# Mutating a nanobody against archaeal elongation factor 1-beta

Our target is elongation factor 1-beta from Archaea: MGQVLLTFEIMPNGLEVDLDTMRKGVETKISGFCKIEQVEIKPIAFGLKALMMNIVVEDEEGMMDRVEAEIGSVEGVQSARVFALNKI

Our starting nanobody, numbered sequentially along its chain, is: QVQLQESGGGLVQAGGSLRLSCAASGNIDSNYVLGWYRQAPGKEREFVAGIFNGSTKYADSVKGRFTISRDNAKNTVYLQMNSLKPEDTAVYYCAAFHILTGQIYWGQGTQVTVSS

Here is the predicted structure of the unmutated complex.
Amino acid sequence: MGQVLLTFEIMPNGLEVDLDTMRKGVETKISGFCKIEQVEIKPIAFGLKALMMNIVVEDEEGMMDRVEAEIGSVEGVQSARVFALNKI
Amino acid sequence: QVQLQESGGGLVQAGGSLRLSCAASGNIDSNYVLGWYRQAPGKEREFVAGIFNGSTKYADSVKGRFTISRDNAKNTVYLQMNSLKPEDTAVYYCAAFHILTGQIYWGQGTQVTVSS
């Protein structure tokens, strides 16, 4: 019954992407099978900002790939990648 | 590796216009944000304008007066600066930022001087 805390870095696909709208889209896509613990907005450069999300999932084969795919499908997302991984 | 070369700086009277160019070379893909920063004497380098996947953003101090654009065929970024003010006097730097690696590349800068 292991769980994993994933920290995702989610990059928008444009400088005008509304990060609050993007965040809500991500939450809608994944909240049915992930627990979202924390969301932060991280300034990057050129006015670009990223979403940093701490997400708890079951430690199951393919779960990380599923979460990445679901986040990557959200309107306004250029990339989603695991920034950090911790077993809990 | 990305190399950036600015041109188009100079001396102009207040109310005038200049167009800066930045020729980018090297391995540029869709993960690069391109843009302009500037640094006035005794001040920190500050964001002016950026362009990413056709989307643009401007500092409040230049919004409505400056326009950033990109010519993909020439791999060149432009900054059209209209209604120039003495406060716009600075060295203007072209910059490229890779969103996945975090690598930032800078040009050597071009001086813009706006006289009253």
């Amino acid at each position: 019954m292991g769980q994993v805390l994933l920290t995702f870095e989610i990059m928008p696909n444009g400088l005008e992407v509304d990060l609050d709208t993007m965040r809500k889209g991500v939450e809608t896509k994944i909240s049915g099978f992930c627990k979202i613990e924390q969301v932060e907005i991280k300034p990057i450069a050129f006015g670009l900002k990223a979403l940093m999300m701490n997400i708890v999932v079951e430690d199951e084969e393919g779960m990380m790939d599923r979460v990445e795919a679901e986040i990557g499908s959200v309107e306004g997302v250029q990339s989603a990648r695991v920034f950090a991984l911790n077993k809990i | 590796q990305v190399q950036l070369q600015e041109s188009g700086g100079g001396l102009v009277q207040a109310g005038g216009s200049l167009r800066l160019s930045c020729a980018a070379s090297g391995n540029i893909d869709s993960n690069y944000v391109l843009g302009w920063y500037r640094q006035a004497p005794g001040k920190e380098r500050e964001f002016v304008a950026g362009i990413f996947n056709g989307s643009t953003k401007y500092a409040d101090s230049v919004k409505g007066r400056f326009t950033i654009s990109r010519d993909n065929a020439k791999n060149t970024v432009y900054l059209q600066m209209n209604s120039l003010k003495p406060e716009d006097t600075a060295v203007y730097y072209c910059a490229a930022f890779h969103i996945l690696t975090g690598q930032i590349y800078w040009g050597q800068g071009t001086q813009v001087t706006v006289s009253s």

Every structure and binding outcome we discuss is a computer prediction, with nothing measured at the bench.

## Round 1: Q103R and I104M

We begin in CDR3 with Q103R and I104M, and predicted binding is improved. Neither original residue holds a steady contact with the target, and neither does Arg103. Met104, however, packs against the target's Phe46, already surrounded by the binder's Val33, Tyr37, Phe47, Ala95 and Phe97. Methionine's longer reach plausibly helps enclose that ring, though we cannot separate the two mutations. This design becomes the parent, on which we build next.

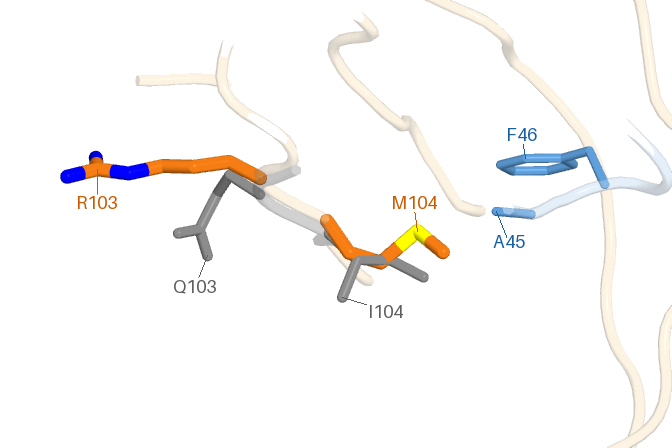
I104M and Q103R near target Ala45 and Phe46, with old side chains gray, new ones orange and target residues blue. In every panel, a dashed line is a polar contact in that particular model; a bond that most other predictions lack is treated as absent in the text.

## Round 2: V33L and G35F

With V33L and G35F in CDR1, computed binding goes down sharply. Val33 packs against the target's Leu15 and Phe46; leucine trades Phe46 for Leu48. Phe35 makes no steady contact where glycine grazed Phe46. The binder also loses Tyr37's hydrogen bond to the Phe46 backbone, Ala95's packing on that residue and Lys57's packing on Leu15. The added bulk probably crowds the space Phe46 occupies.

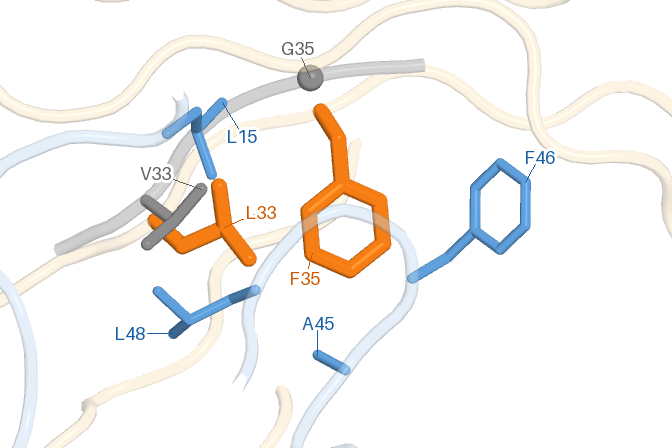
V33L and G35F with target Leu15, Ala45, Phe46 and Leu48.

## Round 3: A95Y and A96L

A95Y and A96L, in CDR3, are predicted to destabilize the complex. Tyr95 still meets the target's Phe46, as alanine does, but position 96 loses its light touch there. Again the binder's Tyr37 gives up its backbone hydrogen bond, suggesting that larger neighbors disturb how Phe46 sits.

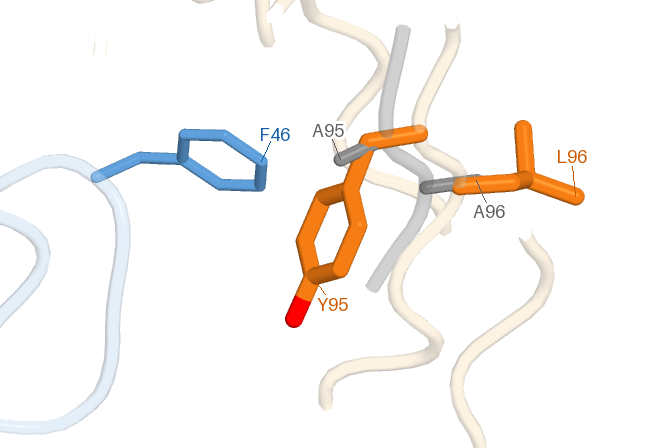
A95Y and A96L beside target Phe46.

## Round 4: L34M and H98N

Next come L34M in CDR1 and H98N in CDR3, which leave predicted binding essentially unchanged. Position 34 only brushes the target's Phe46 with either side chain, and position 98 has no steady partner before or after. We keep the round 1 parent.

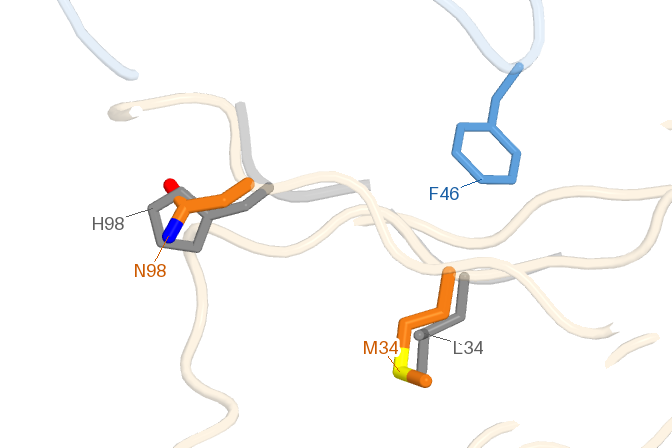
L34M and H98N with target Phe46.

## Round 5: L34M and K57D

Pair L34M with K57D in CDR2, and predicted binding is reduced. Lys57 lies against the target's Leu15 and Gly47 and hydrogen-bonds to the Gly47 backbone. The shorter aspartate keeps only Leu15 and brings negative charge near the target's Glu16. Since L34M was tolerated in round 4, K57D is the likelier cause.

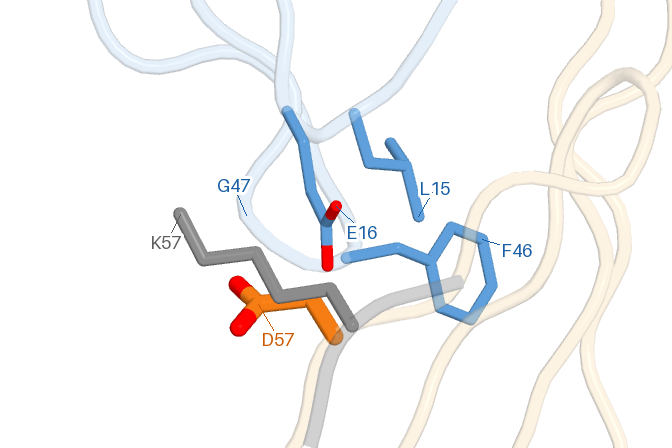
K57D with target Leu15, Glu16, Phe46 and Gly47.

## Round 6: L34F and F52W

Computed binding goes down with L34F in CDR1 and F52W in CDR2. Position 34 remains marginal. Phe52, though, spans the target's Asn13, Gly14, Leu15, Leu48 and Gln78, and tryptophan exchanges Leu48 for Pro12. The binder's Met104 gains target Ala45, but Ser30 and Asn31 lose hydrogen bonds to Gln78, and Asn53 loses one to the Asn13 backbone. The larger ring may push these polar partners apart.

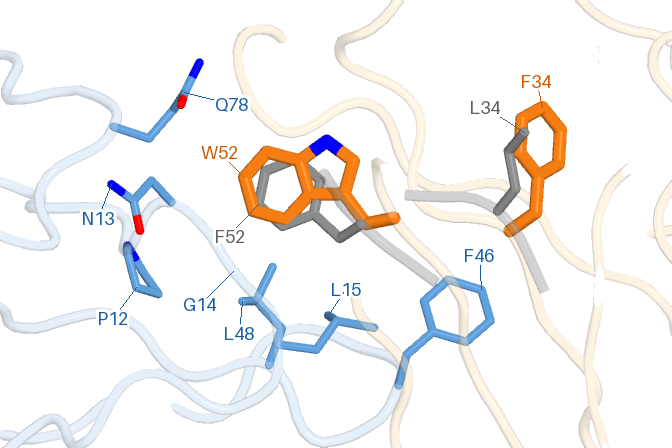
F52W and L34F with target Pro12 through Leu15, Phe46, Leu48 and Gln78.

## Round 7: F52Y and S55R

F52Y and S55R, both in CDR2, are predicted to destabilize the complex severely. No reliable pose emerges, so we can reason only from the parent. There, Ser55 nestles against the target's Gly14 and Leu15 and hydrogen-bonds to the backbone of Leu15 and Glu16. Arginine may not fit so close to a backbone, and tyrosine's extra hydroxyl may also lack room.

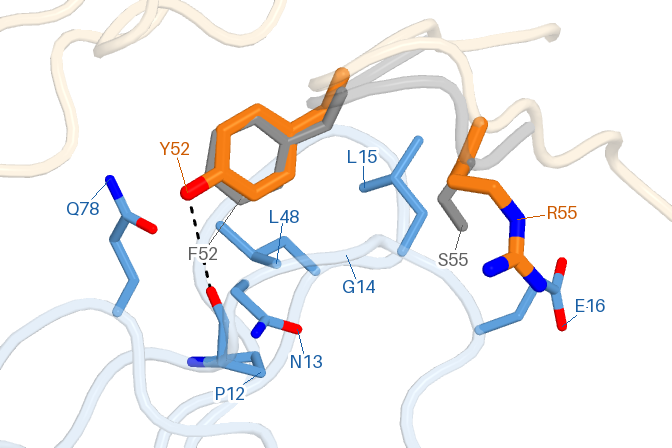
F52Y and S55R with target Pro12 through Glu16, Leu48 and Gln78.

## Round 8: G50K and S55G

Staying in CDR2, we try G50K and S55G, and predicted binding is greatly reduced. The binder's placement is again uncertain. Glycine removes Ser55's hydroxyl, while lysine puts a long, charged chain where Gly50 skims the target's hydrophobic Leu15 and Phe46. Either could be costly.

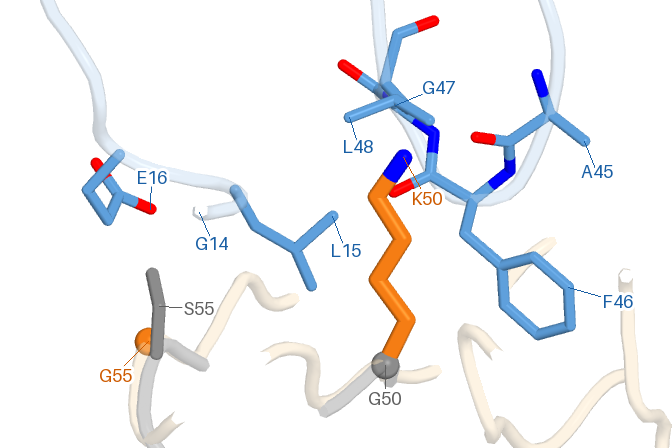
S55G and G50K laid onto the parent's pose, with target Gly14 through Glu16 and Ala45 through Leu48.

## Round 9: N53S and T56L

For N53S and T56L, also in CDR2, computed binding goes down. Asn53 hydrogen-bonds to both the target's Asn13 backbone and Gln78; serine, apparently too short, hardly reaches Asn13. Position 56 stays peripheral. The binder's Phe52 slips off target Leu48 and Gln78, and Ser30 loses its bond to Gln78. New contacts do not compensate: a salt bridge from binder Lys57 to target Glu16, and packing of binder Ile99 on Leu48.

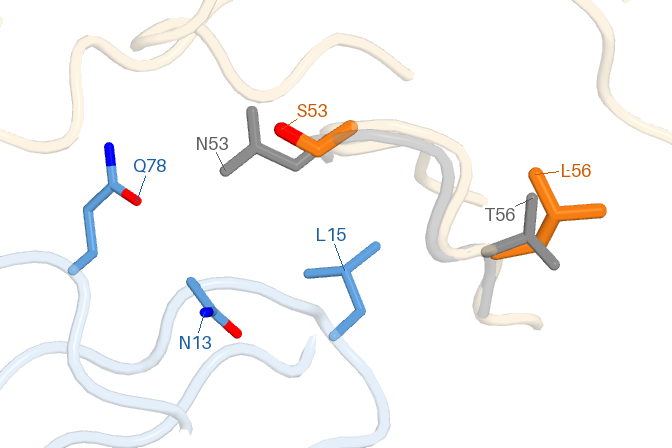
N53S and T56L with target Asn13, Leu15 and Gln78.

## Round 10: V33T and F52V

Predicted binding is heavily reduced by V33T in CDR1 together with F52V in CDR2, and no dependable pose remains. Threonine brings polarity to a position facing the target's Leu15 and Phe46, and valine lacks the broad face of the binder's Phe52. Both plausibly weaken hydrophobic packing.

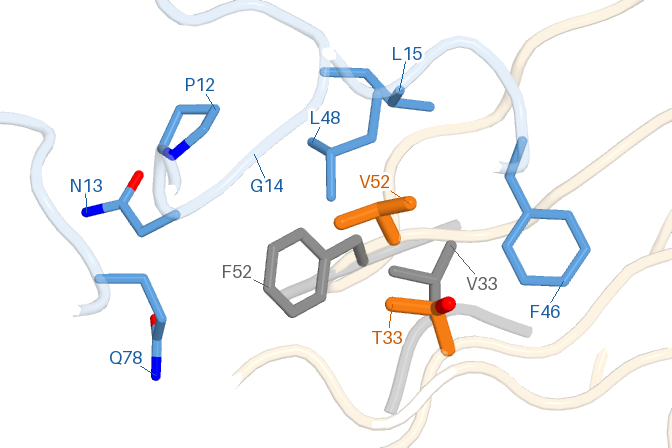
F52V and V33T with target Pro12 through Leu15, Phe46, Leu48 and Gln78.

## Round 11: N31Y and N53L

N31Y in CDR1 and N53L in CDR2 are predicted to destabilize the complex. Both asparagines hydrogen-bond to the target's Gln78. Tyr31 just grazes it, and Leu53 rests against target Asn13 without the former backbone bond. As in round 9, the binder's Ser30 loses Gln78 and Phe52 loses Leu48 and Gln78, although Met104 gains Ala45. These polar links may help hold Phe52 in place.

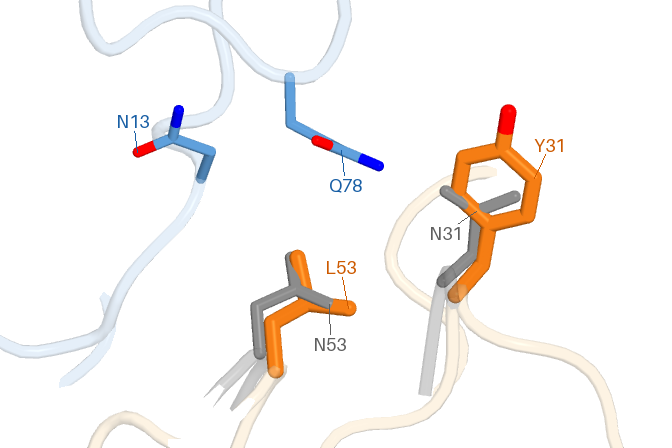
N53L and N31Y with target Asn13 and Gln78.

## Round 12: S30R and F97L

Now take S30R in CDR1 and F97L in CDR3: computed binding goes up. Arg30 keeps the backbone hydrogen bond to the target's Gln78 and adds a side-chain bond. Leu97 retains target Ile44 and Phe46 but releases Ala45, which the binder's Met104 picks up; its Ser55 stops packing on Leu15. The extra bond, the repacking or both could explain the gain. This is our new parent.

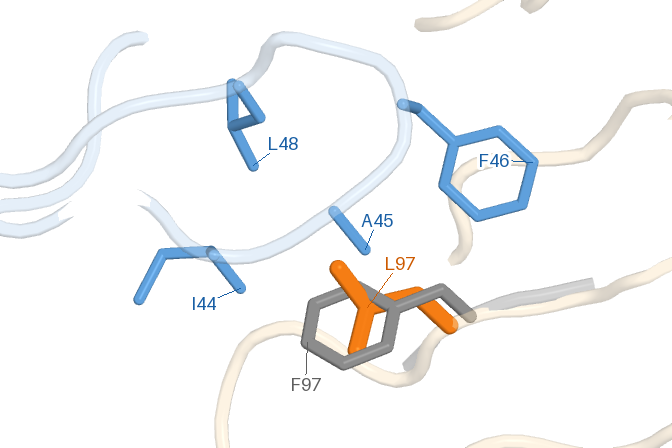
F97L with target Ile44, Ala45, Phe46 and Leu48.

## Round 13: G35R and L100S

G35R in CDR1 with L100S in CDR3 sends computed binding far down, leaving no trustworthy pose. In the parent, Leu100 only skims the target's Ser79 and Arg81, while Gly35 borders Phe46. Crowding at position 35 would fit round 2 as well, but neither round tests it alone.

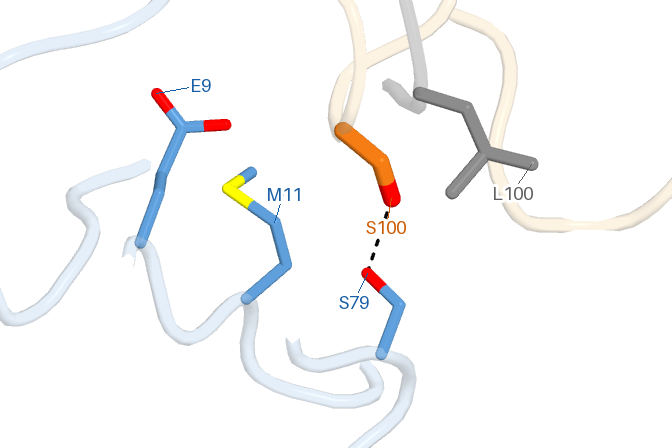
L100S with target Glu9, Met11 and Ser79.

## Round 14: L34M and F52L

When L34M accompanies F52L, predicted binding is reduced. Met34 still only brushes the target's Phe46. Leu52 keeps target Asn13, Gly14 and Leu15 but no longer reaches Leu48 or Gln78. Given round 4, that lost span is the more likely explanation.

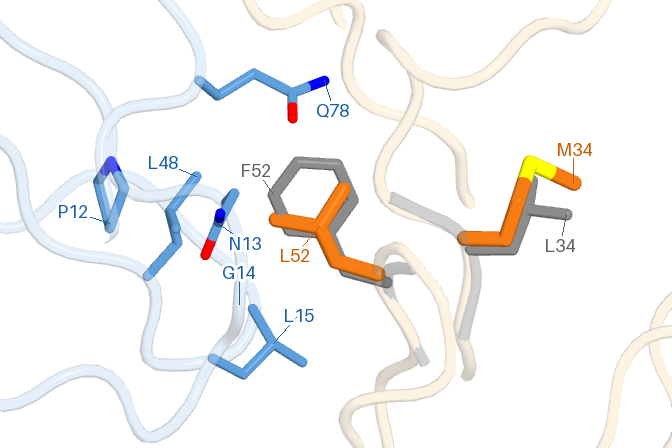
F52L and L34M with target Pro12 through Leu15, Leu48 and Gln78.

## Round 15: T56K and I99M

T56K in CDR2 and I99M in CDR3 are predicted to destabilize the complex substantially. Position 56 remains barely in reach of the target's Leu15 and Glu16. Ile99 packs against target Met11 and Gln78; methionine swaps Gln78 for Leu48. The binder's Phe52 loses Leu48, and Arg30 loses both bonds to Gln78. Methionine may be intruding on its neighbors.

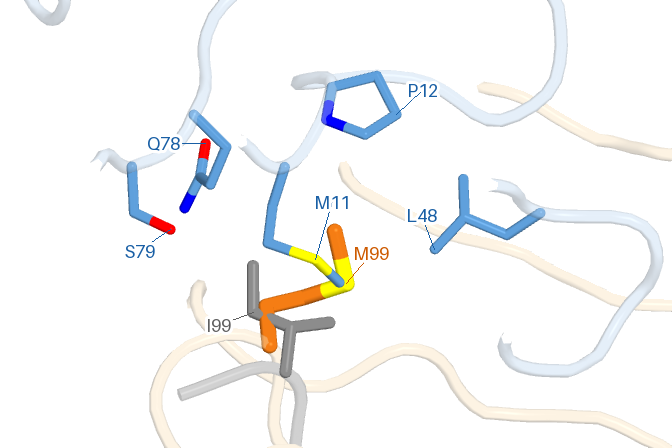
I99M with target Met11, Pro12, Leu48, Gln78 and Ser79.

## Round 16: I51R and F52S

With the adjacent CDR2 mutations I51R and F52S, predicted binding is drastically reduced, and the pose cannot be trusted. Ile51 has only a faint contact with the target's Leu15, though arginine there could disturb the binder's own fold. Serine at 52 probably leaves the ring's broad footprint uncovered.

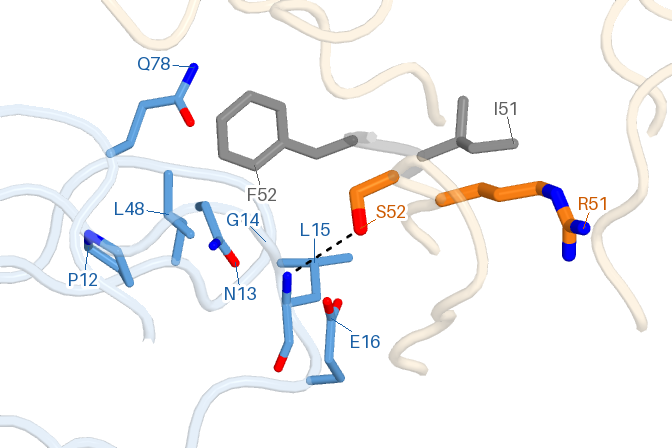
F52S and I51R with target Pro12 through Glu16, Leu48 and Gln78.

## Round 17: V33I and F52L

Combine V33I with F52L, and computed binding goes down steeply. Leu52 again misses the target's Leu48 and Gln78, while Ile33 keeps Phe46 but trades Leu15 for Leu48. The drop exceeds that of round 14, which shares this parent and F52L, so even one extra carbon at position 33 appears costly.

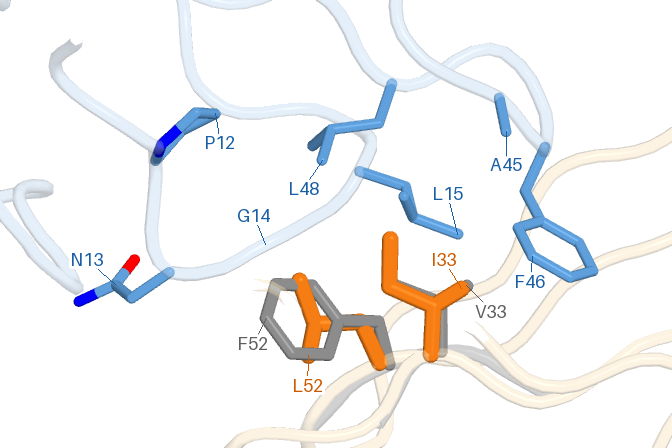
F52L and V33I with target Pro12 through Leu15, Ala45, Phe46 and Leu48.

## Round 18: L97K and I99V

L97K and I99V in CDR3 are predicted to destabilize the complex strongly. Lys97 hydrogen-bonds to the target's Ile44 backbone and packs on Ile44 and Ala45, but abandons Phe46. Val99 keeps Met11 and loses Gln78. In the binder, Tyr37 loses its bond to Phe46, Met104 leaves Ala45, and Val33 shifts from Leu15 to Leu48. One new hydrogen bond seems poor payment for that disruption.

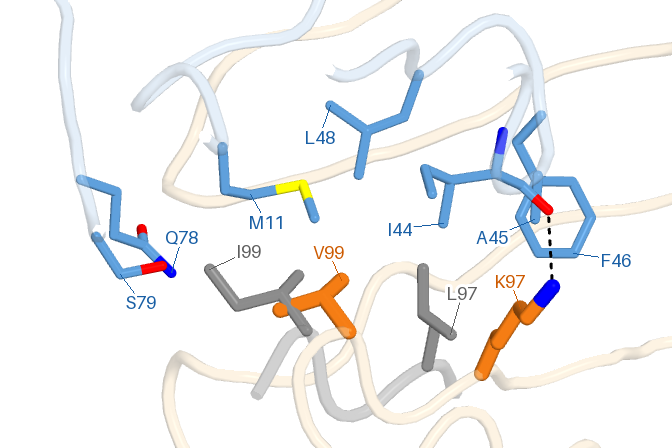
I99V and L97K with target Met11, Ile44 through Phe46, Leu48, Gln78 and Ser79.

## What this target wants from a binder

Our best design is the round 12 parent, carrying S30R, F97L, Q103R and I104M. Its predicted binding is greatly improved over the start, with moderate confidence in the modelled interface.

Its sequence is: QVQLQESGGGLVQAGGSLRLSCAASGNIDRNYVLGWYRQAPGKEREFVAGIFNGSTKYADSVKGRFTISRDNAKNTVYLQMNSLKPEDTAVYYCAALHILTGRMYWGQGTQVTVSS

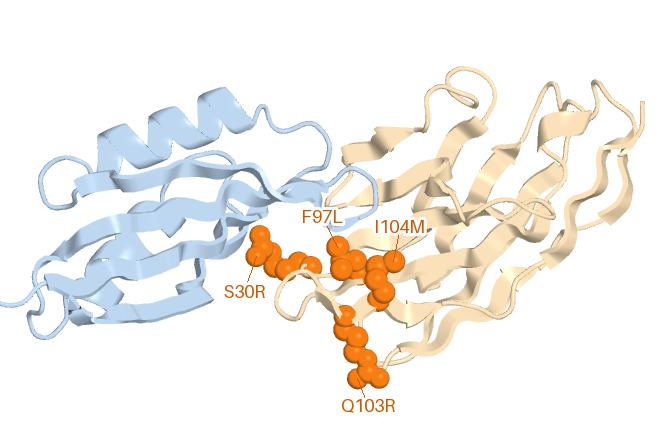
The final complex, target pale blue and binder pale orange, with side chains that differ from the start as orange spheres.

Bearing in mind that mutations always came in pairs, the predictions favor three features. First is a snug hydrophobic cradle for the target's Phe46, built from the binder's Val33, Tyr37, Phe47, Ala95, Leu97 and Met104, with Tyr37 hydrogen-bonding to its backbone.

Second is a close fit along the target's loop from Asn13 to Glu16. The binder's Phe52 spans from there to Leu48 and Gln78, small polar Ser55 bonds to the loop's backbone, and long, positive Lys57 forms a salt bridge with Glu16.

Third is a polar network around the target's Gln78, supplied by the binder's Arg30, Asn31 and Asn53, with branched Ile99 packing against Gln78 and Met11.

The predictions argue against bulk at binder positions 35, 50, 95 and 96, negative charge at 57 and positive charge at 97. They also disfavor replacing Val33 or Phe52, even with close relatives, or accepting a new contact that costs the existing hydrogen bonds to the target's Phe46 and Gln78.